# Designing a minibinder against a Streptomyces EthD domain-containing protein

Target sequence: MEGTLASYLLAVYTRPKPGSEAEYHRWYDDFHLDEVLQVPDFVTAQRFALIGSEGSQFLGDGSHLAVFSITSDDIGATMTAFQHARKSMATPTCLDIDSVTLSWWRPVGRRAVRSPSADTDAG

Starting binder sequence: MSIRIKVTLEDGSEIIFDEKDKMNLELRKDGSIKRAVIINPEEKAMFKVRGDEATLNKIEDGEFRKYPARYELLN

Predicted structure:
Amino acid sequence: MEGTLASYLLAVYTRPKPGSEAEYHRWYDDFHLDEVLQVPDFVTAQRFALIGSEGSQFLGDGSHLAVFSITSDDIGATMTAFQHARKSMATPTCLDIDSVTLSWWRPVGRRAVRSPSADTDAG
Amino acid sequence: MSIRIKVTLEDGSEIIFDEKDKMNLELRKDGSIKRAVIINPEEKAMFKVRGDEATLNKIEDGEFRKYPARYELLN
Repeated sequence: MEGTLASYLLAVYTRPKPGSEAEYHRWYDDFHLDEVLQVPDFVTAQRFALIGSEGSQFLGDGSHLAVFSITSDDIGATMTAFQHARKSMATPTCLDIDSVTLSWWRPVGRRAVRSPSADTDAG
Repeated sequence: MSIRIKVTLEDGSEIIFDEKDKMNLELRKDGSIKRAVIINPEEKAMFKVRGDEATLNKIEDGEFRKYPARYELLN
């Protein structure tokens, strides 16, 4: 797969320190997404907040996920570039650093889509 | 020629960004900045333009701070 352009994801679970939620969201939205997106091969980012789970001890209150899309022909090089850039990234006090979990994902299988309605019926 | 941008804060202080900074820049047809993200990693600082808003974003003493800014392109 090296040398072939493919889509990957970096998933980052974090949470704010209690009482620092507003600063955490401002920092993530206004600073952190953009500094990560300047790493080569990173393309988009979307943040998510937990709205339901069975195990509150799994994620805890206020747990959040950032998903970065990556288009790369050498994911090993991309991961190395991210690790290098990360050394210069500041950790703000609003972030619970012990909560940080990162995982990298490659696509498997086909990309399935829902079939559209027939055009002739829609008119 | 490299792009240089002078950023001016409300207290009158000025910061120059140039090719040594990591720049992501989208210009309008008239040459004005439509969107910009410019990072100086050593200073933990990021200049952003989005729509009509321009800001300098910094982490200082572990705290995230956002400052309104004006800017001009230098040649």

All structures and outcomes here were computed predictions, not laboratory measurements.

## 1. Position 48

The starting binder served as the first template, meaning the best design so far. The first candidate had isoleucine in place of Lys48, on strand 5. The lysine had formed a salt bridge with target Asp34 and hydrogen-bonded to the backbone of target Asp30.

Applied to the template, the mutation was predicted to disfavor binding strongly, and it was dropped. Isoleucine hardly reached either aspartate. Binder Arg50 took over the salt bridge and binder Asn57 the hydrogen bond, but these apparently could not replace a long, positive side chain at position 48.

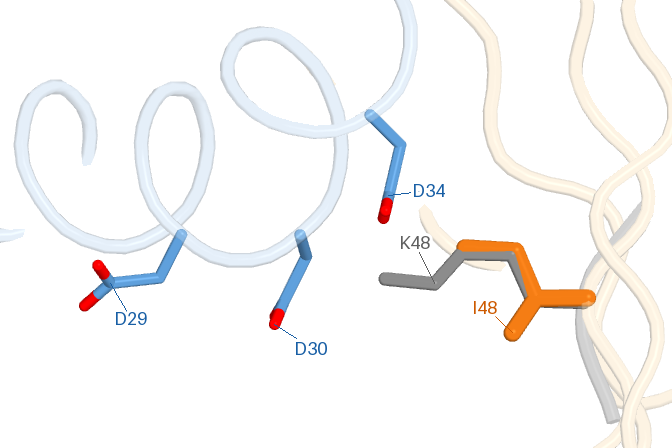
Isoleucine (orange) in place of Lys48 (gray), with target Asp29, Asp30 and Asp34 (blue). In every panel, a dashed line is a polar contact in that particular model; only those that persist from model to model count as bonds in the text.

## 2. Position 37

This candidate had phenylalanine in place of Val37, on strand 4. The valine had rested against target Asp34 and Gln38, with its backbone hydrogen-bonded to Gln38.

As modelled, the mutation probably impaired recognition of the target severely, and the valine stayed. Phenylalanine kept only the Asp34 contact, and binder Lys44 lost its hydrogen bond to the backbone of target Ser88. The ring may have been bulky enough to shift the binder.

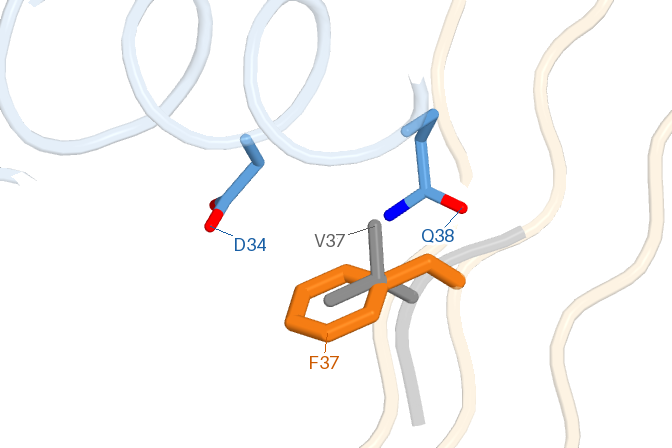
Phenylalanine in place of Val37, with target Asp34 and Gln38.

## 3. Positions 22, 24, 37 and 39

Strand 3 received isoleucine in place of Lys22 and histidine in place of Asn24, while strand 4 received alanine in place of both Val37 and Ile39. Lys22 and Asn24 had only grazed target Gln38. Val37 had contacted target Asp34 and Gln38, and Ile39 target Glu35 and Gln38.

In the prediction, the set seemed to hurt binding badly and was discarded. No reliable binding arrangement emerged. The alanines plausibly removed packing against the target helix, though no single mutation could be blamed.

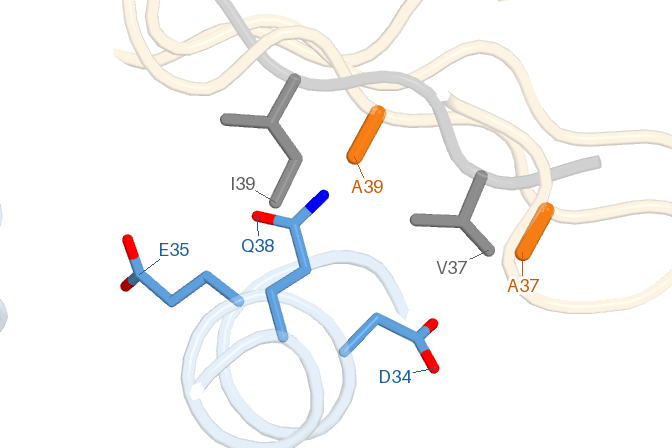
Alanine in place of both Ile39 and Val37, with target Asp34, Glu35 and Gln38.

## 4. Positions 24, 37, 44 and 45

This candidate had threonine in place of Asn24, isoleucine in place of Val37 and, on strand 5, histidine in place of Lys44 and leucine in place of Ala45. Asn24 had grazed target Gln38, and Val37 had contacted target Asp34 and Gln38. Lys44 had hydrogen-bonded to the target's Ser88 backbone and lain against its Ala90, while Ala45 had brushed target Phe31.

Applied to the template, the mutations were predicted to favor binding, and all four entered the new template. Thr24 gained a hydrogen bond to target Gln38, while the others preserved their predecessors' contacts. That bond or the slightly larger Ile37 may have helped, but neither was tested alone.

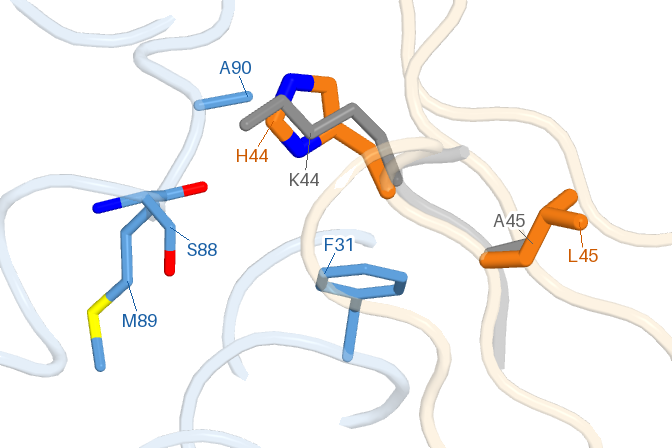
Histidine in place of Lys44 and leucine in place of Ala45, with target Phe31, Ser88, Met89 and Ala90.

## 5. Position 59

Here tryptophan stood in place of Ile59, a strand 6 residue that had nestled against target Trp27, Phe31 and Ala90.

By the computation, the mutation probably impaired recognition greatly, so the template stood. The binder could not be placed with confidence. This hydrophobic patch likely had room for a compact branched side chain but not for an indole ring.

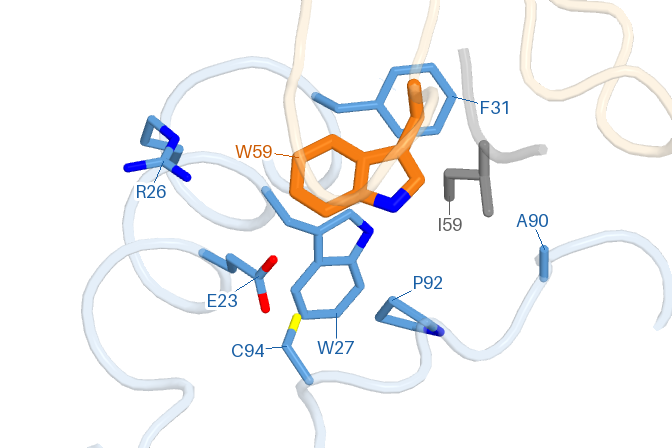
Tryptophan in place of Ile59, with target residues including Trp27, Phe31 and Ala90.

## 6. Positions 39, 48, 59 and 64

The mutations were threonine in place of Ile39, arginine in place of Lys48, proline in place of Ile59 and lysine in place of Phe64. Ile39 had contacted target Glu35 and Gln38, Lys48 target Asp30 and Asp34, and Ile59 the hydrophobic patch. Phe64, on strand 7, had covered target Arg26, Trp27, Asp30 and Phe31, its backbone hydrogen-bonded to target Glu23.

Together they seemed to hurt predicted binding severely and were not kept. The modelled complex was too uncertain to interpret. Proline can disrupt a strand and lysine is a poor substitute for an aromatic ring, so either might have contributed.

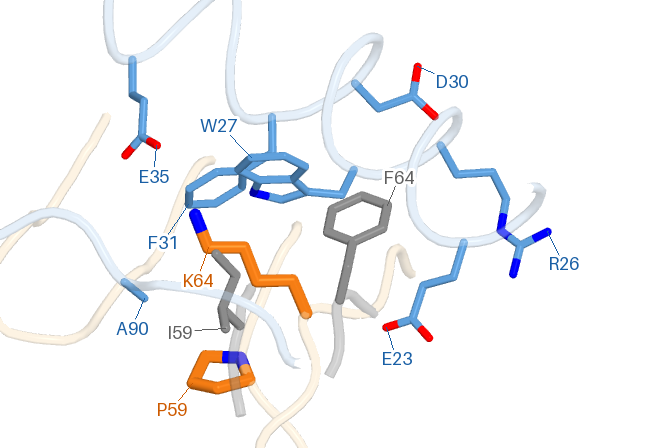
Lysine in place of Phe64 and proline in place of Ile59, laid onto the earlier design's pose, with target residues including Arg26, Trp27, Phe31 and Ala90.

## 7. Position 57

This candidate carried tryptophan in place of Asn57, on strand 6, where the asparagine had leaned on target Phe31.

Applied to the template, the mutation was computed to disfavor binding heavily and was rejected. Tryptophan reached target Asp30 as well as Phe31. However, binder Ile59 lost contact with target Trp27, and binder Phe64 and Lys66 lost their packing and salt bridge, respectively, with Asp30. Binder Glu63 gained a hydrogen bond to target Thr93 but approached the like-charged target Glu23. The large ring probably displaced its neighbors.

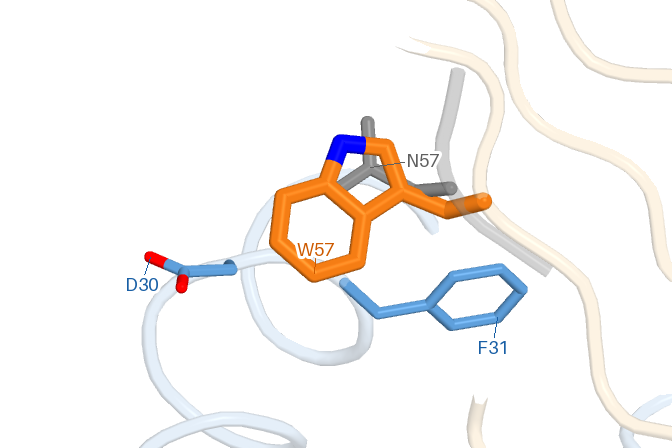
Tryptophan in place of Asn57, with target Asp30 and Phe31.

## 8. Position 45

Strand 5 received valine in place of Leu45, which had only brushed target Phe31.

As modelled, the mutation probably left recognition intact, and the template kept leucine. Valine made the same faint contact, suggesting that this side chain contributed little to the interface.

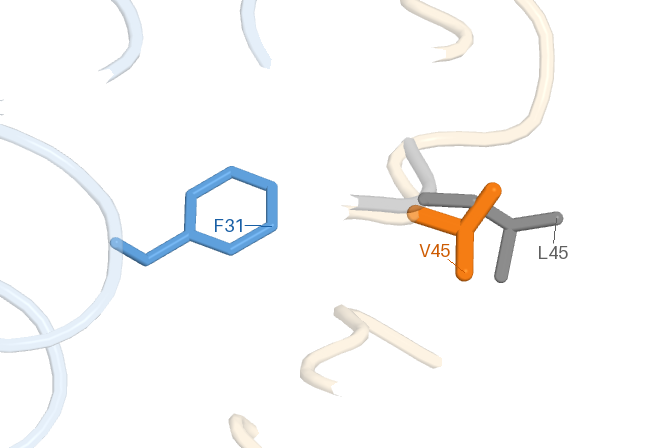
Valine in place of Leu45, with target Phe31.

## 9. Positions 37, 39, 46 and 64

This candidate had valine in place of Ile37, serine in place of Met46, and tyrosine in place of both Ile39 and Phe64. The isoleucines had together covered target Asp34, Glu35 and Gln38. Met46, on strand 5, had stretched across target Phe31, Asp34 and Glu35, and Phe64 had lain against target Arg26, Trp27, Asp30 and Phe31.

The combination seemed to hurt computed binding greatly and was dropped. No dependable complex was obtained. Valine had been tolerated in the starting binder, so the shortened residue 46 and the tyrosines were likelier causes.

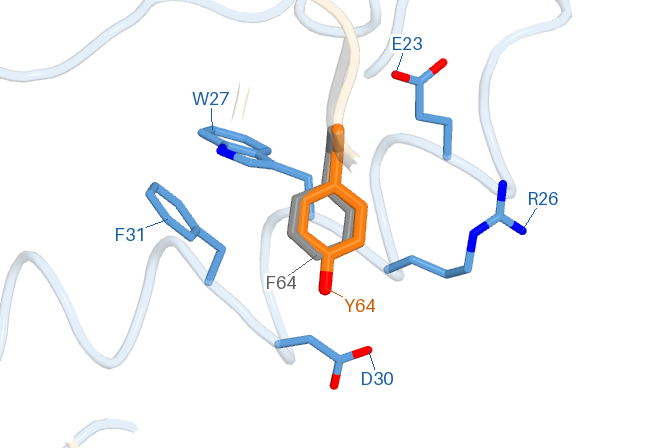
Tyrosine in place of Phe64, with target Glu23, Arg26, Trp27, Asp30 and Phe31.

## 10. Position 42

A binder loop received lysine in place of Glu42, which had made no consistent contact with the target.

Applied to the template, the mutation was predicted to be neutral for binding and was not adopted. Lysine found no lasting partner either, so the charge reversal was probably too remote to matter.

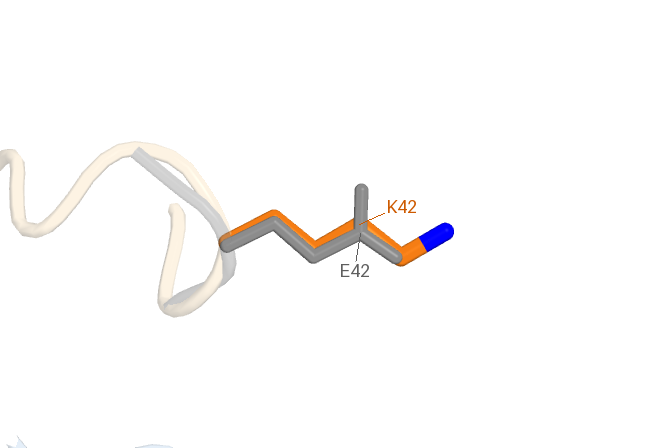
Lysine in place of Glu42, with no target residue near enough to be drawn.

## 11. Position 22

This candidate had threonine in place of Lys22, the strand 3 residue that had skimmed target Gln38.

According to the prediction, recognition probably remained about the same, and the template was unchanged. Threonine also skimmed Gln38. Binder Ile37 lost its backbone hydrogen bond to that residue, which suggested that the bond was dispensable.

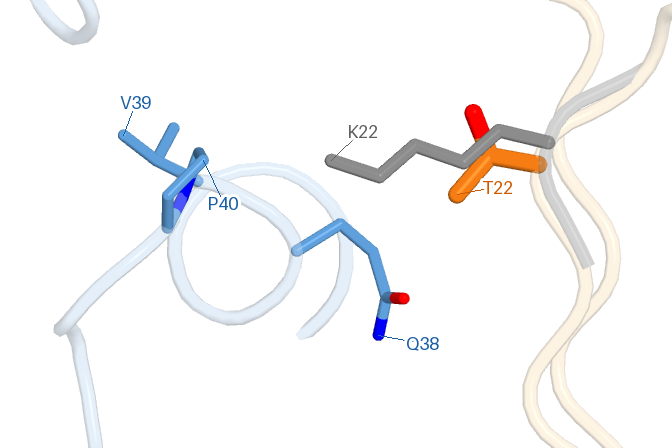
Threonine in place of Lys22, with target Gln38, Val39 and Pro40.

## 12. Positions 37, 48, 58 and 66

The mutations were tyrosine in place of Ile37, glutamine in place of Lys48, glutamate in place of Lys58 and methionine in place of Lys66. Ile37 had contacted target Asp34 and Gln38, and Lys58, on strand 6, had grazed target Phe31. Lys48 and Lys66, the latter on strand 7, had formed salt bridges with target Asp34 and Asp30, respectively.

The set seemed to hurt modelled binding badly and was discarded. The binder's placement was unresolved. Losing positive charge opposite an acidic helix was a plausible cause, as was crowding at position 37.

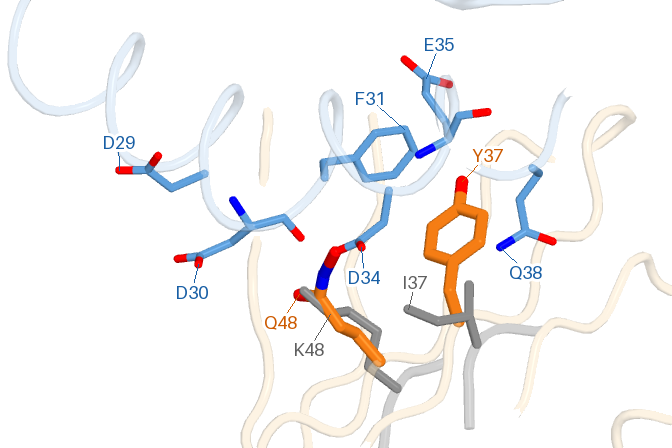
Tyrosine in place of Ile37 and glutamine in place of Lys48, with target residues including Asp30, Asp34 and Gln38.

## 13. Positions 22, 37, 46 and 58

This candidate combined isoleucine in place of Lys22, alanine in place of Ile37, glutamine in place of Met46 and leucine in place of Lys58. The lysines had scarcely reached the target. Ile37 had lain against target Asp34 and Gln38, and Met46 against target Phe31, Asp34 and Glu35.

Applied to the template, the mutations were predicted to disfavor binding, and none was kept. Ala37 only grazed Asp34, while Gln46 retained just Phe31, adding a hydrogen bond to its backbone. Binder Thr24, Ile39 and Asn57 lost contacts with target Gln38, Glu35 and Phe31, respectively. New packing by binder Met23 and Lys48 against target Asp34, and by Met23 against target Leu37, apparently did not compensate.

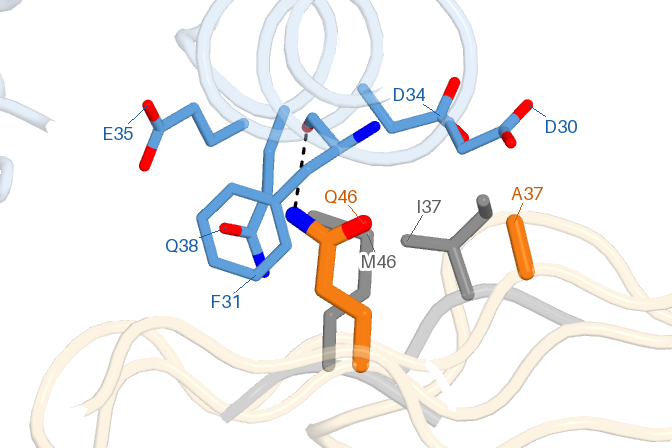
Glutamine in place of Met46 and alanine in place of Ile37, with target residues including Phe31, Asp34, Glu35 and Gln38.

## 14. Glutamine at position 63

Strand 7 received glutamine in place of Glu63, which had lightly touched target Glu23 and Thr93.

As computed, the mutation probably left recognition intact, and the template kept glutamate. Glutamine hydrogen-bonded to Thr93, but that bond and the removal of a negative charge seemed to add little.

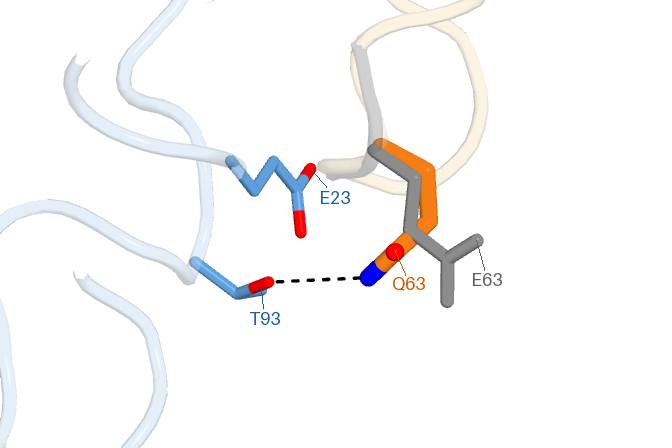
Glutamine in place of Glu63, with target Glu23 and Thr93.

## 15. Arginine at position 63

This candidate had arginine in place of Glu63, the same residue bordering target Glu23 and Thr93.

The mutation seemed to help predicted binding, and the candidate became the template. Arginine lay against Glu23 and formed a salt bridge with it, although binder Ile37 lost its contacts with target Gln38. Since glutamine had made little difference, the gain probably came from a long, positive side chain reaching the target's carboxylate.

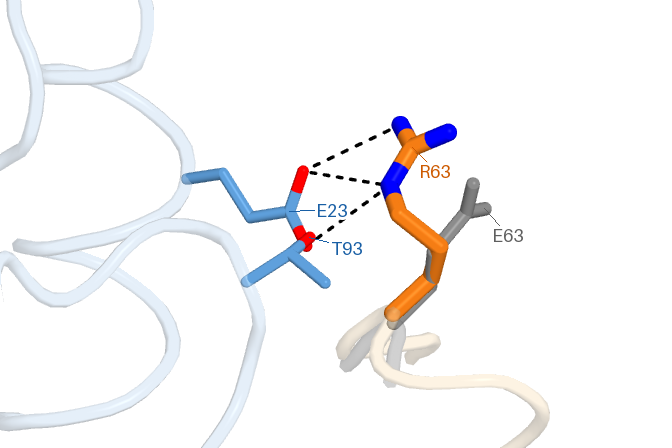
Arginine in place of Glu63, with target Glu23 and Thr93.

## 16. Positions 22, 44, 48 and 64

The mutations were leucine in place of Lys22, serine in place of His44, and arginine in place of both Lys48 and Phe64. Lys22 had lacked a stable contact in this template. His44 had engaged target Ser88 and Ala90, Lys48 target Asp30 and Asp34, and Phe64 the surface around target Trp27 and Phe31.

Applied to the template, the set was predicted to disfavor binding strongly and was rejected. No trustworthy arrangement emerged. Arg64 would have replaced aromatic packing with a positive charge near target Arg26, a possible cause that was not isolated.

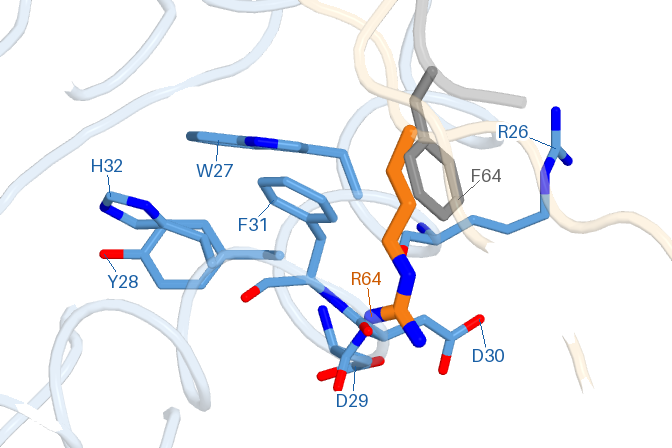
Arginine in place of Phe64, laid onto the earlier design's pose, with target residues including Arg26, Trp27, Asp30 and Phe31.

## What the predictions favored

Candidate 15 was the best design overall, with a confidently modelled interface and better predicted binding than the start. It carried the mutations to Thr24, Ile37, His44, Leu45 and Arg63.

Final binder sequence: MSIRIKVTLEDGSEIIFDEKDKMTLELRKDGSIKRAIIINPEEHLMFKVRGDEATLNKIEDGRFRKYPARYELLN

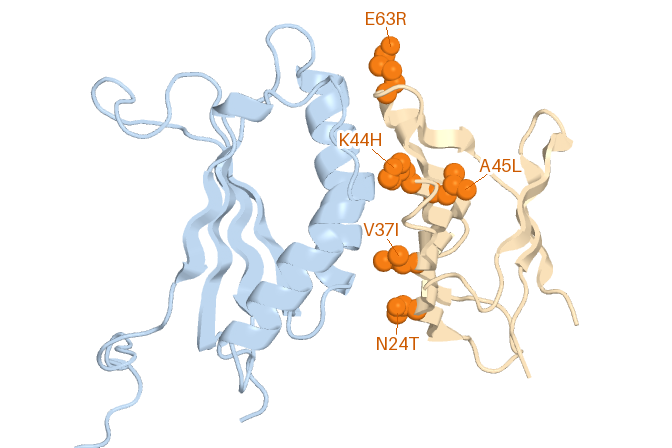
The whole final complex, with the target pale blue, the binder pale orange and the side chains that differ from the start as orange spheres.

The predictions favored a closely fitted nonpolar center: binder Ile59 and Phe64 over target Trp27 and Phe31, with binder Met46 and the branched Ile37 and Ile39 farther along the same helix. Around it they favored long, positive side chains, with binder Lys48, Arg63 and Lys66 paired with target Asp34, Glu23 and Asp30, respectively. Binder His44 and Gly62 added hydrogen bonds to target Ser88 and Thr93. The single mutations at binder positions 22, 42 and 45 mattered little.

The predictions argued against large aromatic rings at binder positions 37, 57 and 59, and against trading Lys48 for a shorter nonpolar residue. They also favored retaining Ile39, Met46, Phe64 and Lys66, though less certainly, because those residues were only ever changed alongside others.